The starting design is an 80-residue minibinder that lays its first and third helices against a winged helix-turn-helix domain-containing protein from Legionellales.

Target sequence: MEINNSCSNSLSTQRKKILKHFEKCPQLSTMQARNDLGILHPGGRIMELRKKGYEIVTHWISEPDSNGDIHRIGLYVYQGKGE

Starting design: DLSPEEAAHKSYEKIFDEIKKMVKKGISKKTIIKKGKKVIEKLLKKLEKYFSKSELEELKKDFEDFLKSMAAYLLKKANQ

This is the structural model for those sequences.
């Protein structure tokens, strides 16, 4: 694990936040990741977790942004850890 | 028609696949990072139609951190 002194939101910290969220709720949208966890690009973290053996399904859902424009964003659903 | 987030996901997949190929060929971590950064630059050009300049700078940093993290992970796995 690499933590540098200038980064409080390292990739490792972001992955831990996602896993902690999944302990409470198996679903995490991109909007929740940004608003609740401070993770701007959760797709990269989800890919890292998948390659490390976490079973996470991505659904593409439509949600309005703050301007009311509809965007297709990720909804990540945790299903368990495989091998 | 891809959303910006879908396009970014495809880019992470491409970066990972390139790392995996280089690890299988026995390429050093230093060279994997160097070549991976070139892959990232090409991907960022393709992403210009989806993201603003400031968003691309954020994504570049995340792609480079992802590259370093996944290269280290895959090299450690290959040495076990």
């Amino acid at each position: 694990m690499e933590i540098n002194n200038s980064c409080s939101n390292s990739l490792s910290t972001q992955r831990k936040k996602i896993l902690k969220h999944f302990e409470k709720c198996p679903q995490l949208s991109t909007m929740q990741a940004r608003n609740d966890l401070g993770i701007l690009h959760p797709g990269g973290r989800i890919m890292e977790l998948r390659k490390k053996g976490y079973e996470i399904v991505t659904h593409w859902i439509s949600e309005p942004d703050s301007n009311g424009d509809i965007h297709r964003i990720g909804l990540y659903v945790y299903q368990g850890k495989g091998e | 028609d891809l959303s910006p987030e879908e396009a970014a996901h495809k880019s992470y997949e491409k970066i990972f696949d390139e790392i995996k190929k280089m690890v299988k060929k026995g390429i050093s971590k230093k060279t994997i990072i160097k070549k991976g950064k070139k892959v990232i630059e090409k991907l960022l050009k393709k992403l210009e139609k989806y993201f603003s300049k400031s968003e691309l700078e954020e994504l570049k940093k995340d792609f480079e951190d992802f590259l370093k993290s996944m290269a280290a992970y895959l090299l450690k796995k290959a040495n076990q």

Every structure and outcome here is computed by a prediction model, and none is measured in an experiment.

The binder's Asp1, Ser3 and Glu6 meet target Arg72, while its Glu5 and His9 reach the strand residues Trp60 and Tyr76. Further along helix 1, Tyr12, Glu13 and Phe16 follow the target helix bearing Gly43, Met47 and Lys51. Binder helix 3 lies alongside, pairing its Asp62 with target Arg45 and resting its Phe66 and Met70 against target Glu48.

Q: What does D65M do on binder helix 3?

A: Predicted affinity falls sharply. Both Asp65 and Met65 lie against target Leu11, so a more hydrophobic side chain gains no new partner. Elsewhere, binder Glu5 picks up a salt bridge to target Arg34 but loses Trp60 and its hydrogen bond to Tyr76. The cost may come from that distant rearrangement.

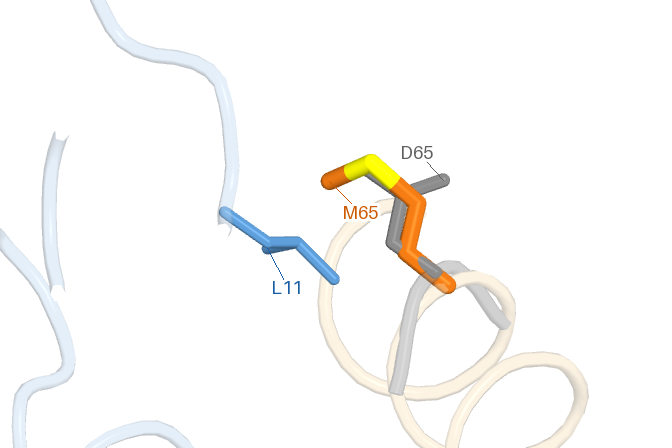
D65M is shown beside target Leu11, with the old side chain gray, the new one orange and the target residue blue. Throughout, dashed lines are the polar contacts of just the one model drawn; the discussion ignores those that don't recur across predictions.

Q: How does Y12T on helix 1 fare?

A: This mutant is predicted to bind far worse. Tyr12 covers target Gly43 and Gly44, whereas Thr12 hydrogen-bonds to His41 and touches Met47. Binder Glu5 also loses its hydrogen bonds to the target. Glycines leave a helix surface exposed, and a broad ring probably covers it better than a short, branched side chain.

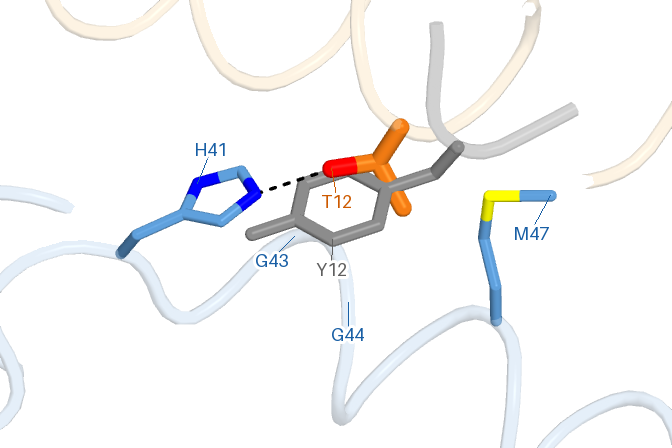
Y12T is shown with target His41, Gly43, Gly44 and Met47.

Q: What follows from E58R on helix 3?

A: The edit is predicted to be severely damaging. Glu58 only grazes target Leu40 and His41, yet reversing its charge leaves the binder without a reliable placement. There are no dependable new contacts to explain the loss.

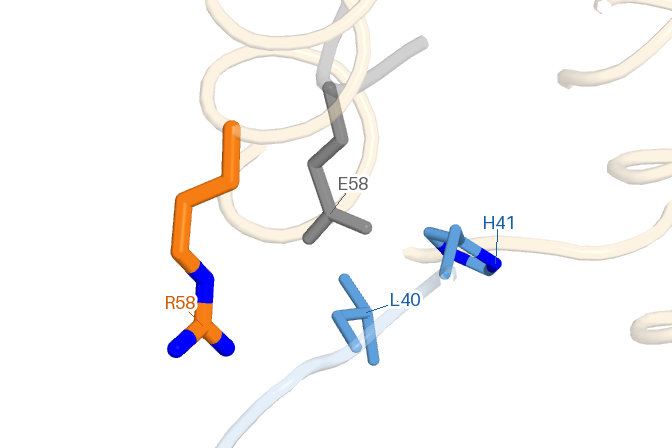
E58R appears beside target Leu40 and His41.

Q: What about E13W on helix 1?

A: The modelled interaction gets much weaker. Glu13 rests against target Met47, while the mutant cannot be positioned with confidence. The bulky indole may be hard to accommodate here, though that is an inference.

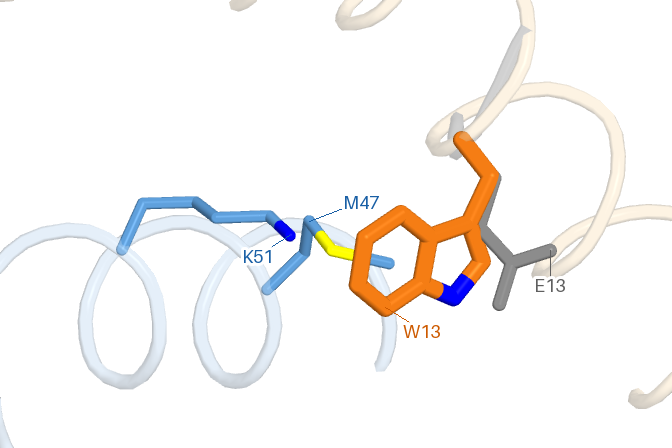
E13W is laid onto the earlier design's pose, with target Met47 and Lys51.

Q: What happens with F16I, one turn further along?

A: It is expected to hurt considerably. Ile16 keeps the contact Phe16 makes with target Lys51 and adds Met47. However, binder Lys20 comes close to the like-charged Lys51, and binder Glu5 and His9 lose their hydrogen bonds to target Tyr76. Replacing the flat ring may shift how the whole helix sits.

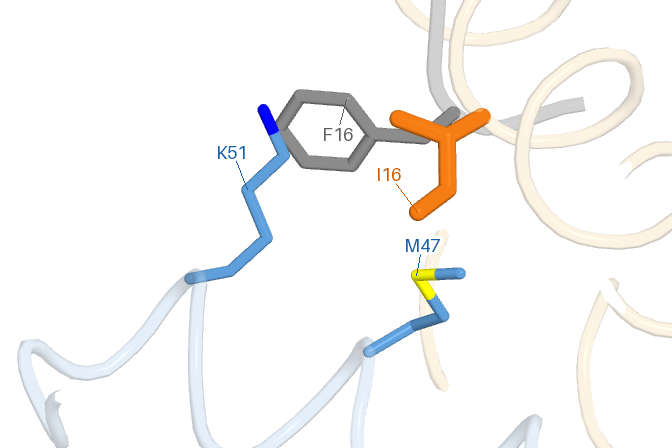
F16I is drawn with target Met47 and Lys51.

Q: How does an aromatic ring at position 58, E58F, compare?

A: Predicted affinity drops steeply. Phe58 settles against target Leu40 and His41, which Glu58 hardly reaches. Meanwhile, binder Glu5 pairs with target Arg34 and loses its contacts with Ile73 and Gly74 and its hydrogen bond to Thr30. Closer local packing seems to come at the expense of that polar site.

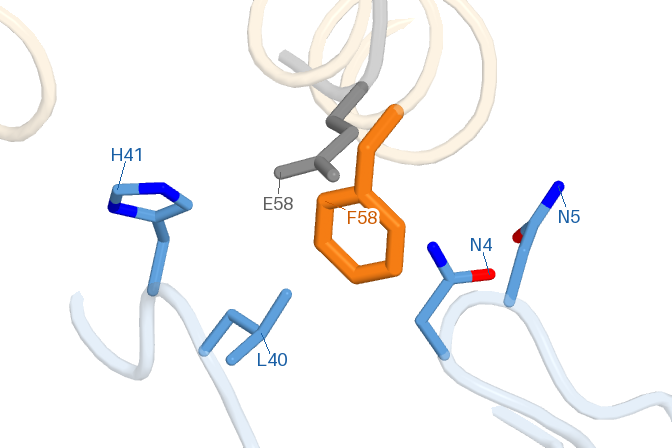
E58F is shown with target Asn4, Asn5, Leu40 and His41.

Q: What is the effect of Y73Q, late in helix 3?

A: The mutant is predicted to bind worse. Tyr73 hydrogen-bonds to the backbone of target Lys51, while Gln73 makes no lasting contact. Glutamine can also donate a hydrogen bond, but it probably lacks the reach and rigidity needed here.

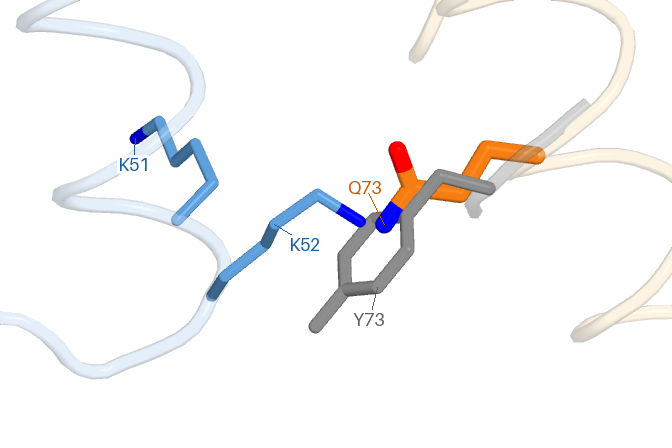
Y73Q appears with target Lys51 and Lys52.

Q: And a flexible, nonpolar side chain, with E58M?

A: The modelled interaction gets far weaker. The light touch of Glu58 on target Leu40 and His41 gives way to an uncertain binding arrangement. Arginine, phenylalanine and methionine all remove a negative charge, so that charge may matter, although no direct contact shows why.

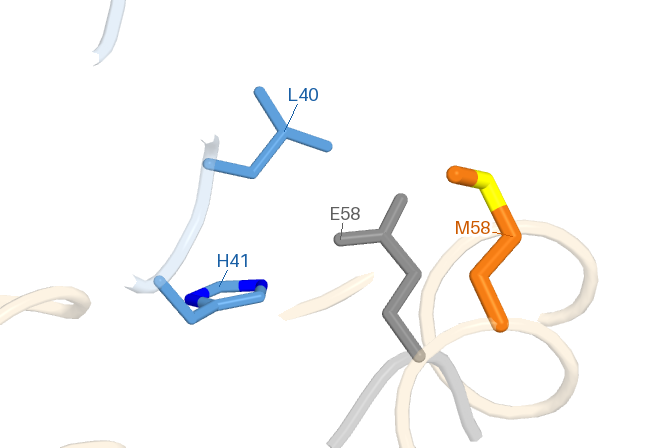
E58M is drawn beside target Leu40 and His41.

Q: What does E5T do near the start of helix 1?

A: It is predicted to be highly damaging. Glu5 hydrogen-bonds to target Thr30, Tyr76 and the backbone of Gly74, and lies against Trp60 and Ile73. With Thr5, no trustworthy pose emerges. Threonine is shorter and uncharged, and presumably cannot span these partners.

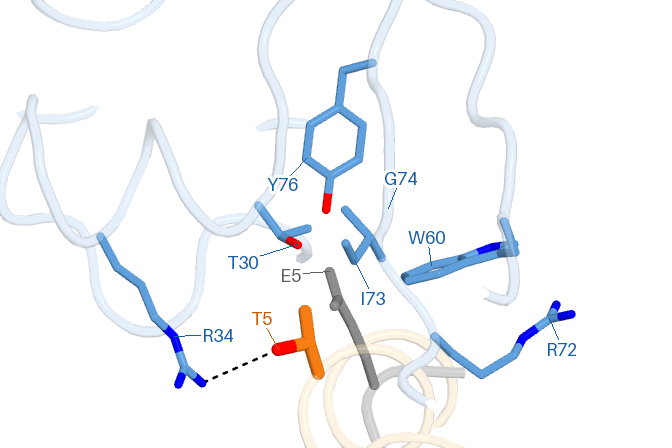
E5T is shown among target Thr30, Arg34, Trp60, Arg72, Ile73, Gly74 and Tyr76.

Q: How does A72E on helix 3 fare?

A: Predicted affinity rises, and this mutant replaces the start as the working design. Neither Ala72 nor Glu72 touches the target consistently. Elsewhere, binder Asp62 gains contact with target His41, and binder Phe66 with target Gly44. The added charge might favor the target's basic surface from a distance or nudge helix 3, but the contacts do not settle the cause.

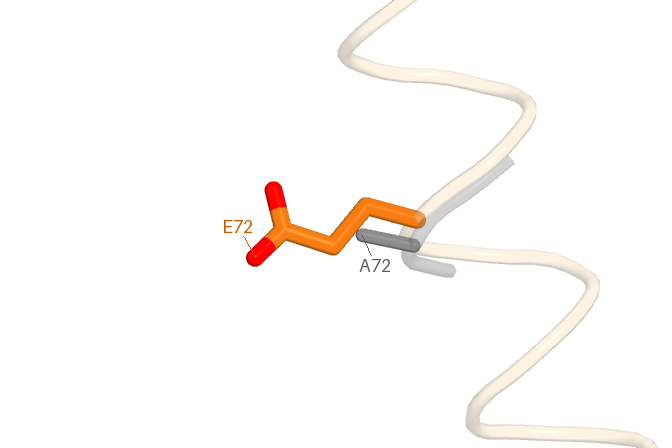
A72E is shown with no target residue close enough to draw.

Q: With Glu72 in place, what comes of E5G?

A: The mutant is predicted to bind much worse. Gly5 has no side chain to make the glutamate's hydrogen bonds and merely brushes target Trp60. Binder His9 also loses target Gly43 and Tyr76, suggesting that Glu5 helps seat the next turn of helix 1.

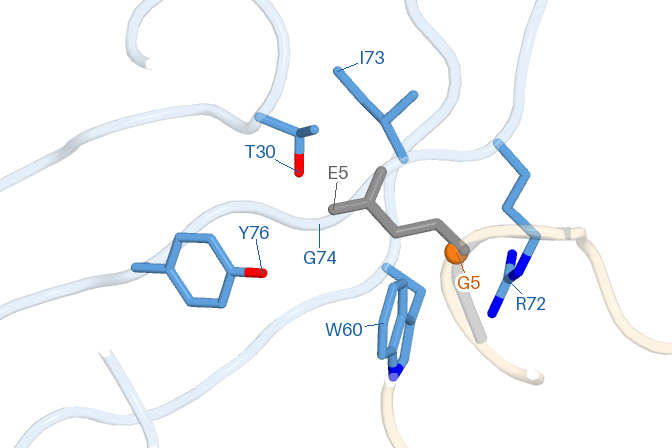
E5G appears with target Thr30, Trp60, Arg72, Ile73, Gly74 and Tyr76.

Q: What does H9N do on that next turn?

A: The modelled interaction gets stronger, and H9N joins A72E in the working design. Asn9 keeps the hydrogen bond to target Tyr76 but gives up the histidine's packing against Gly43, Trp60 and Tyr76. Binder Phe66 also leaves target Gly44. Lost contacts do not explain a gain, but a compact, neutral amide may supply the bond with less crowding.

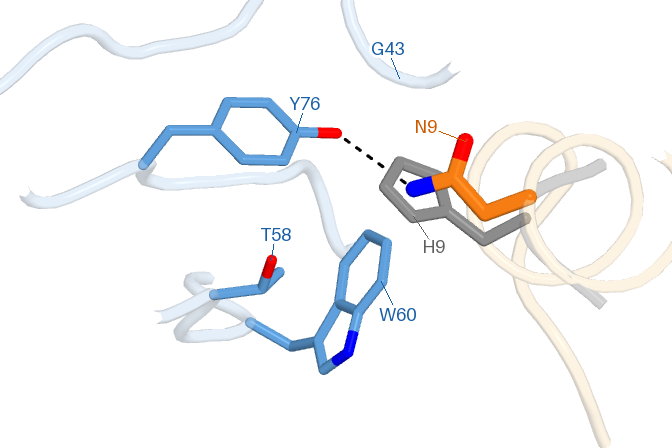
H9N is drawn with target Gly43, Thr58, Trp60 and Tyr76.

Q: How does this working design respond to E5F?

A: Predicted affinity falls a long way. Phe5 lies against target Thr30, Arg34 and Ile73, but its ring cannot reproduce the hydrogen bonds of Glu5. Together with the threonine and glycine mutants, this suggests that the site needs both reach and hydrogen-bond acceptors.

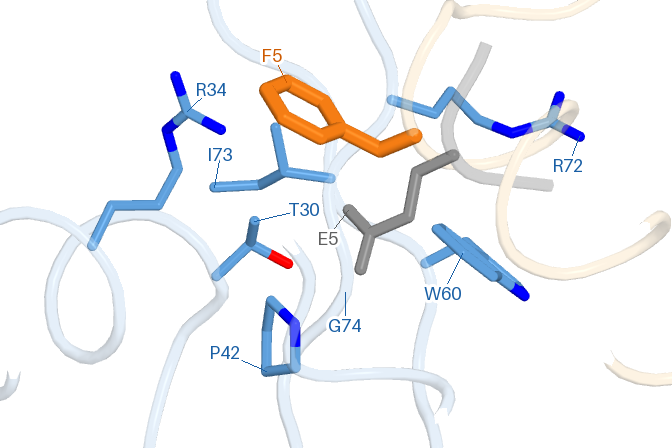
E5F is shown among target Thr30, Arg34, Pro42, Trp60, Arg72, Ile73 and Gly74.

Q: What happens when E13Q turns an acid into an amide?

A: The edit is predicted to be tolerated, with no clear change, and is not carried forward. Gln13 rests on target Met47 as Glu13 does, although binder Tyr73 loses a contact it has with target Lys52 in the working design. Given the tryptophan result, size and shape seem to matter more here than charge.

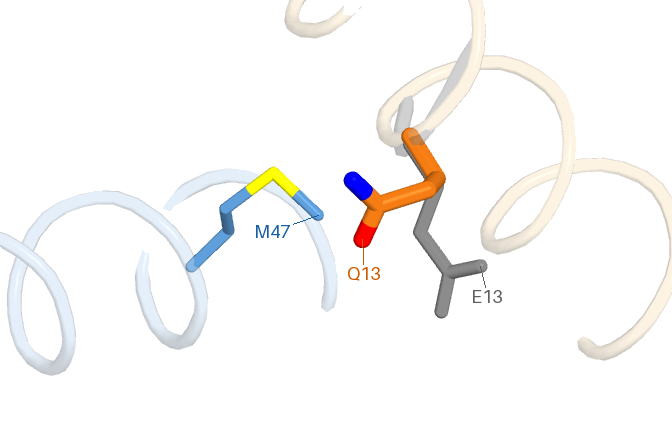
E13Q appears beside target Met47.

Q: What about a larger ring, with F16W?

A: Predicted affinity stays about level, so the working design keeps Phe16. Trp16 meets target Lys51 just as phenylalanine does. Either flat ring can lie along a lysine's hydrocarbon stem, which may be why both suit this position better than isoleucine.

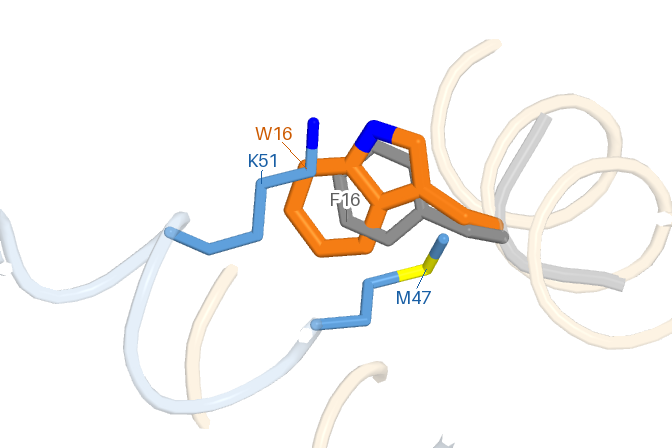
F16W is drawn with target Met47 and Lys51.

Q: What happens when N9D turns an amide into an acid?

A: It is expected to hurt greatly, and Asn9 stays. Asp9 still hydrogen-bonds to target Tyr76 and adds contact with Trp60. However, binder Asp1 loses its backbone hydrogen bond to target Arg72, and binder Glu5 loses its bonds to target Thr30 and Gly74. Another negative charge near the binder's Glu5 and Glu6 may unsettle this network.

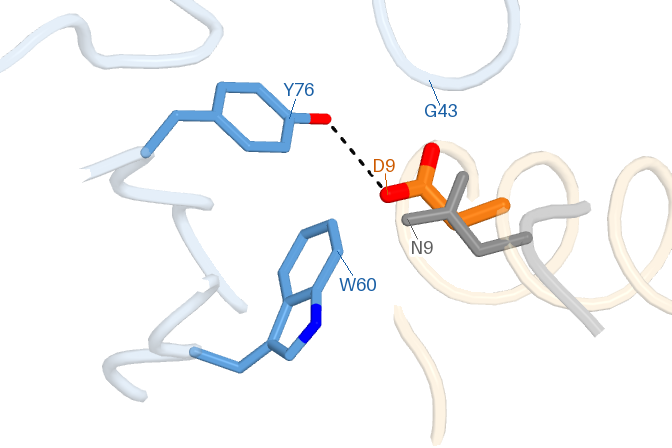
N9D is shown with target Gly43, Trp60 and Tyr76.

The best design overall carries A72E and H9N. It is predicted to bind far better than the start, and its interface is modelled with confidence.

Final design: DLSPEEAANKSYEKIFDEIKKMVKKGISKKTIIKKGKKVIEKLLKKLEKYFSKSELEELKKDFEDFLKSMAEYLLKKANQ

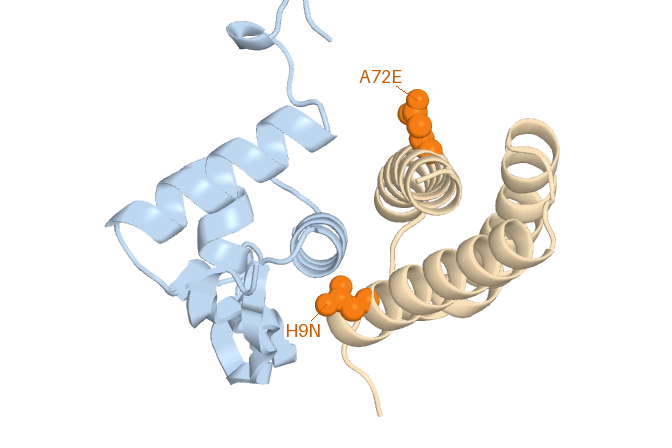
The whole final complex is shown with the target pale blue, the binder pale orange and the side chains changed by A72E and H9N as orange spheres.

Against this target, the predictions favor a precise polar fit at the start of helix 1. Binder Glu5 reaches target Thr30, Gly74 and Tyr76, and a small neutral amide at position 9 bonds to Tyr76. Along the target helix, they favor aromatic side chains: binder Tyr12 over the glycines, phenylalanine or tryptophan at 16 against target Lys51, and binder Tyr73 reaching that lysine's backbone. Binder position 13 accepts glutamate or glutamine against target Met47.

On helix 3, acids are preferred at 58, 65 and 72 among the residues tried, for reasons the contacts leave open. The salt bridges from binder Glu6 and Asp62 to target Arg72 and Arg45 remain in the final model, as does the packing of binder Leu59, Phe66 and Met70, though no edit tests these positions.

The predictions argue against replacing binder Glu5 or Glu58, placing an acid at 9 or a bulky ring at 13, and trading the interface aromatics for smaller side chains. They also caution against judging an edit by its nearest neighbors, since added local packing can come with lost hydrogen bonds at the target's strands.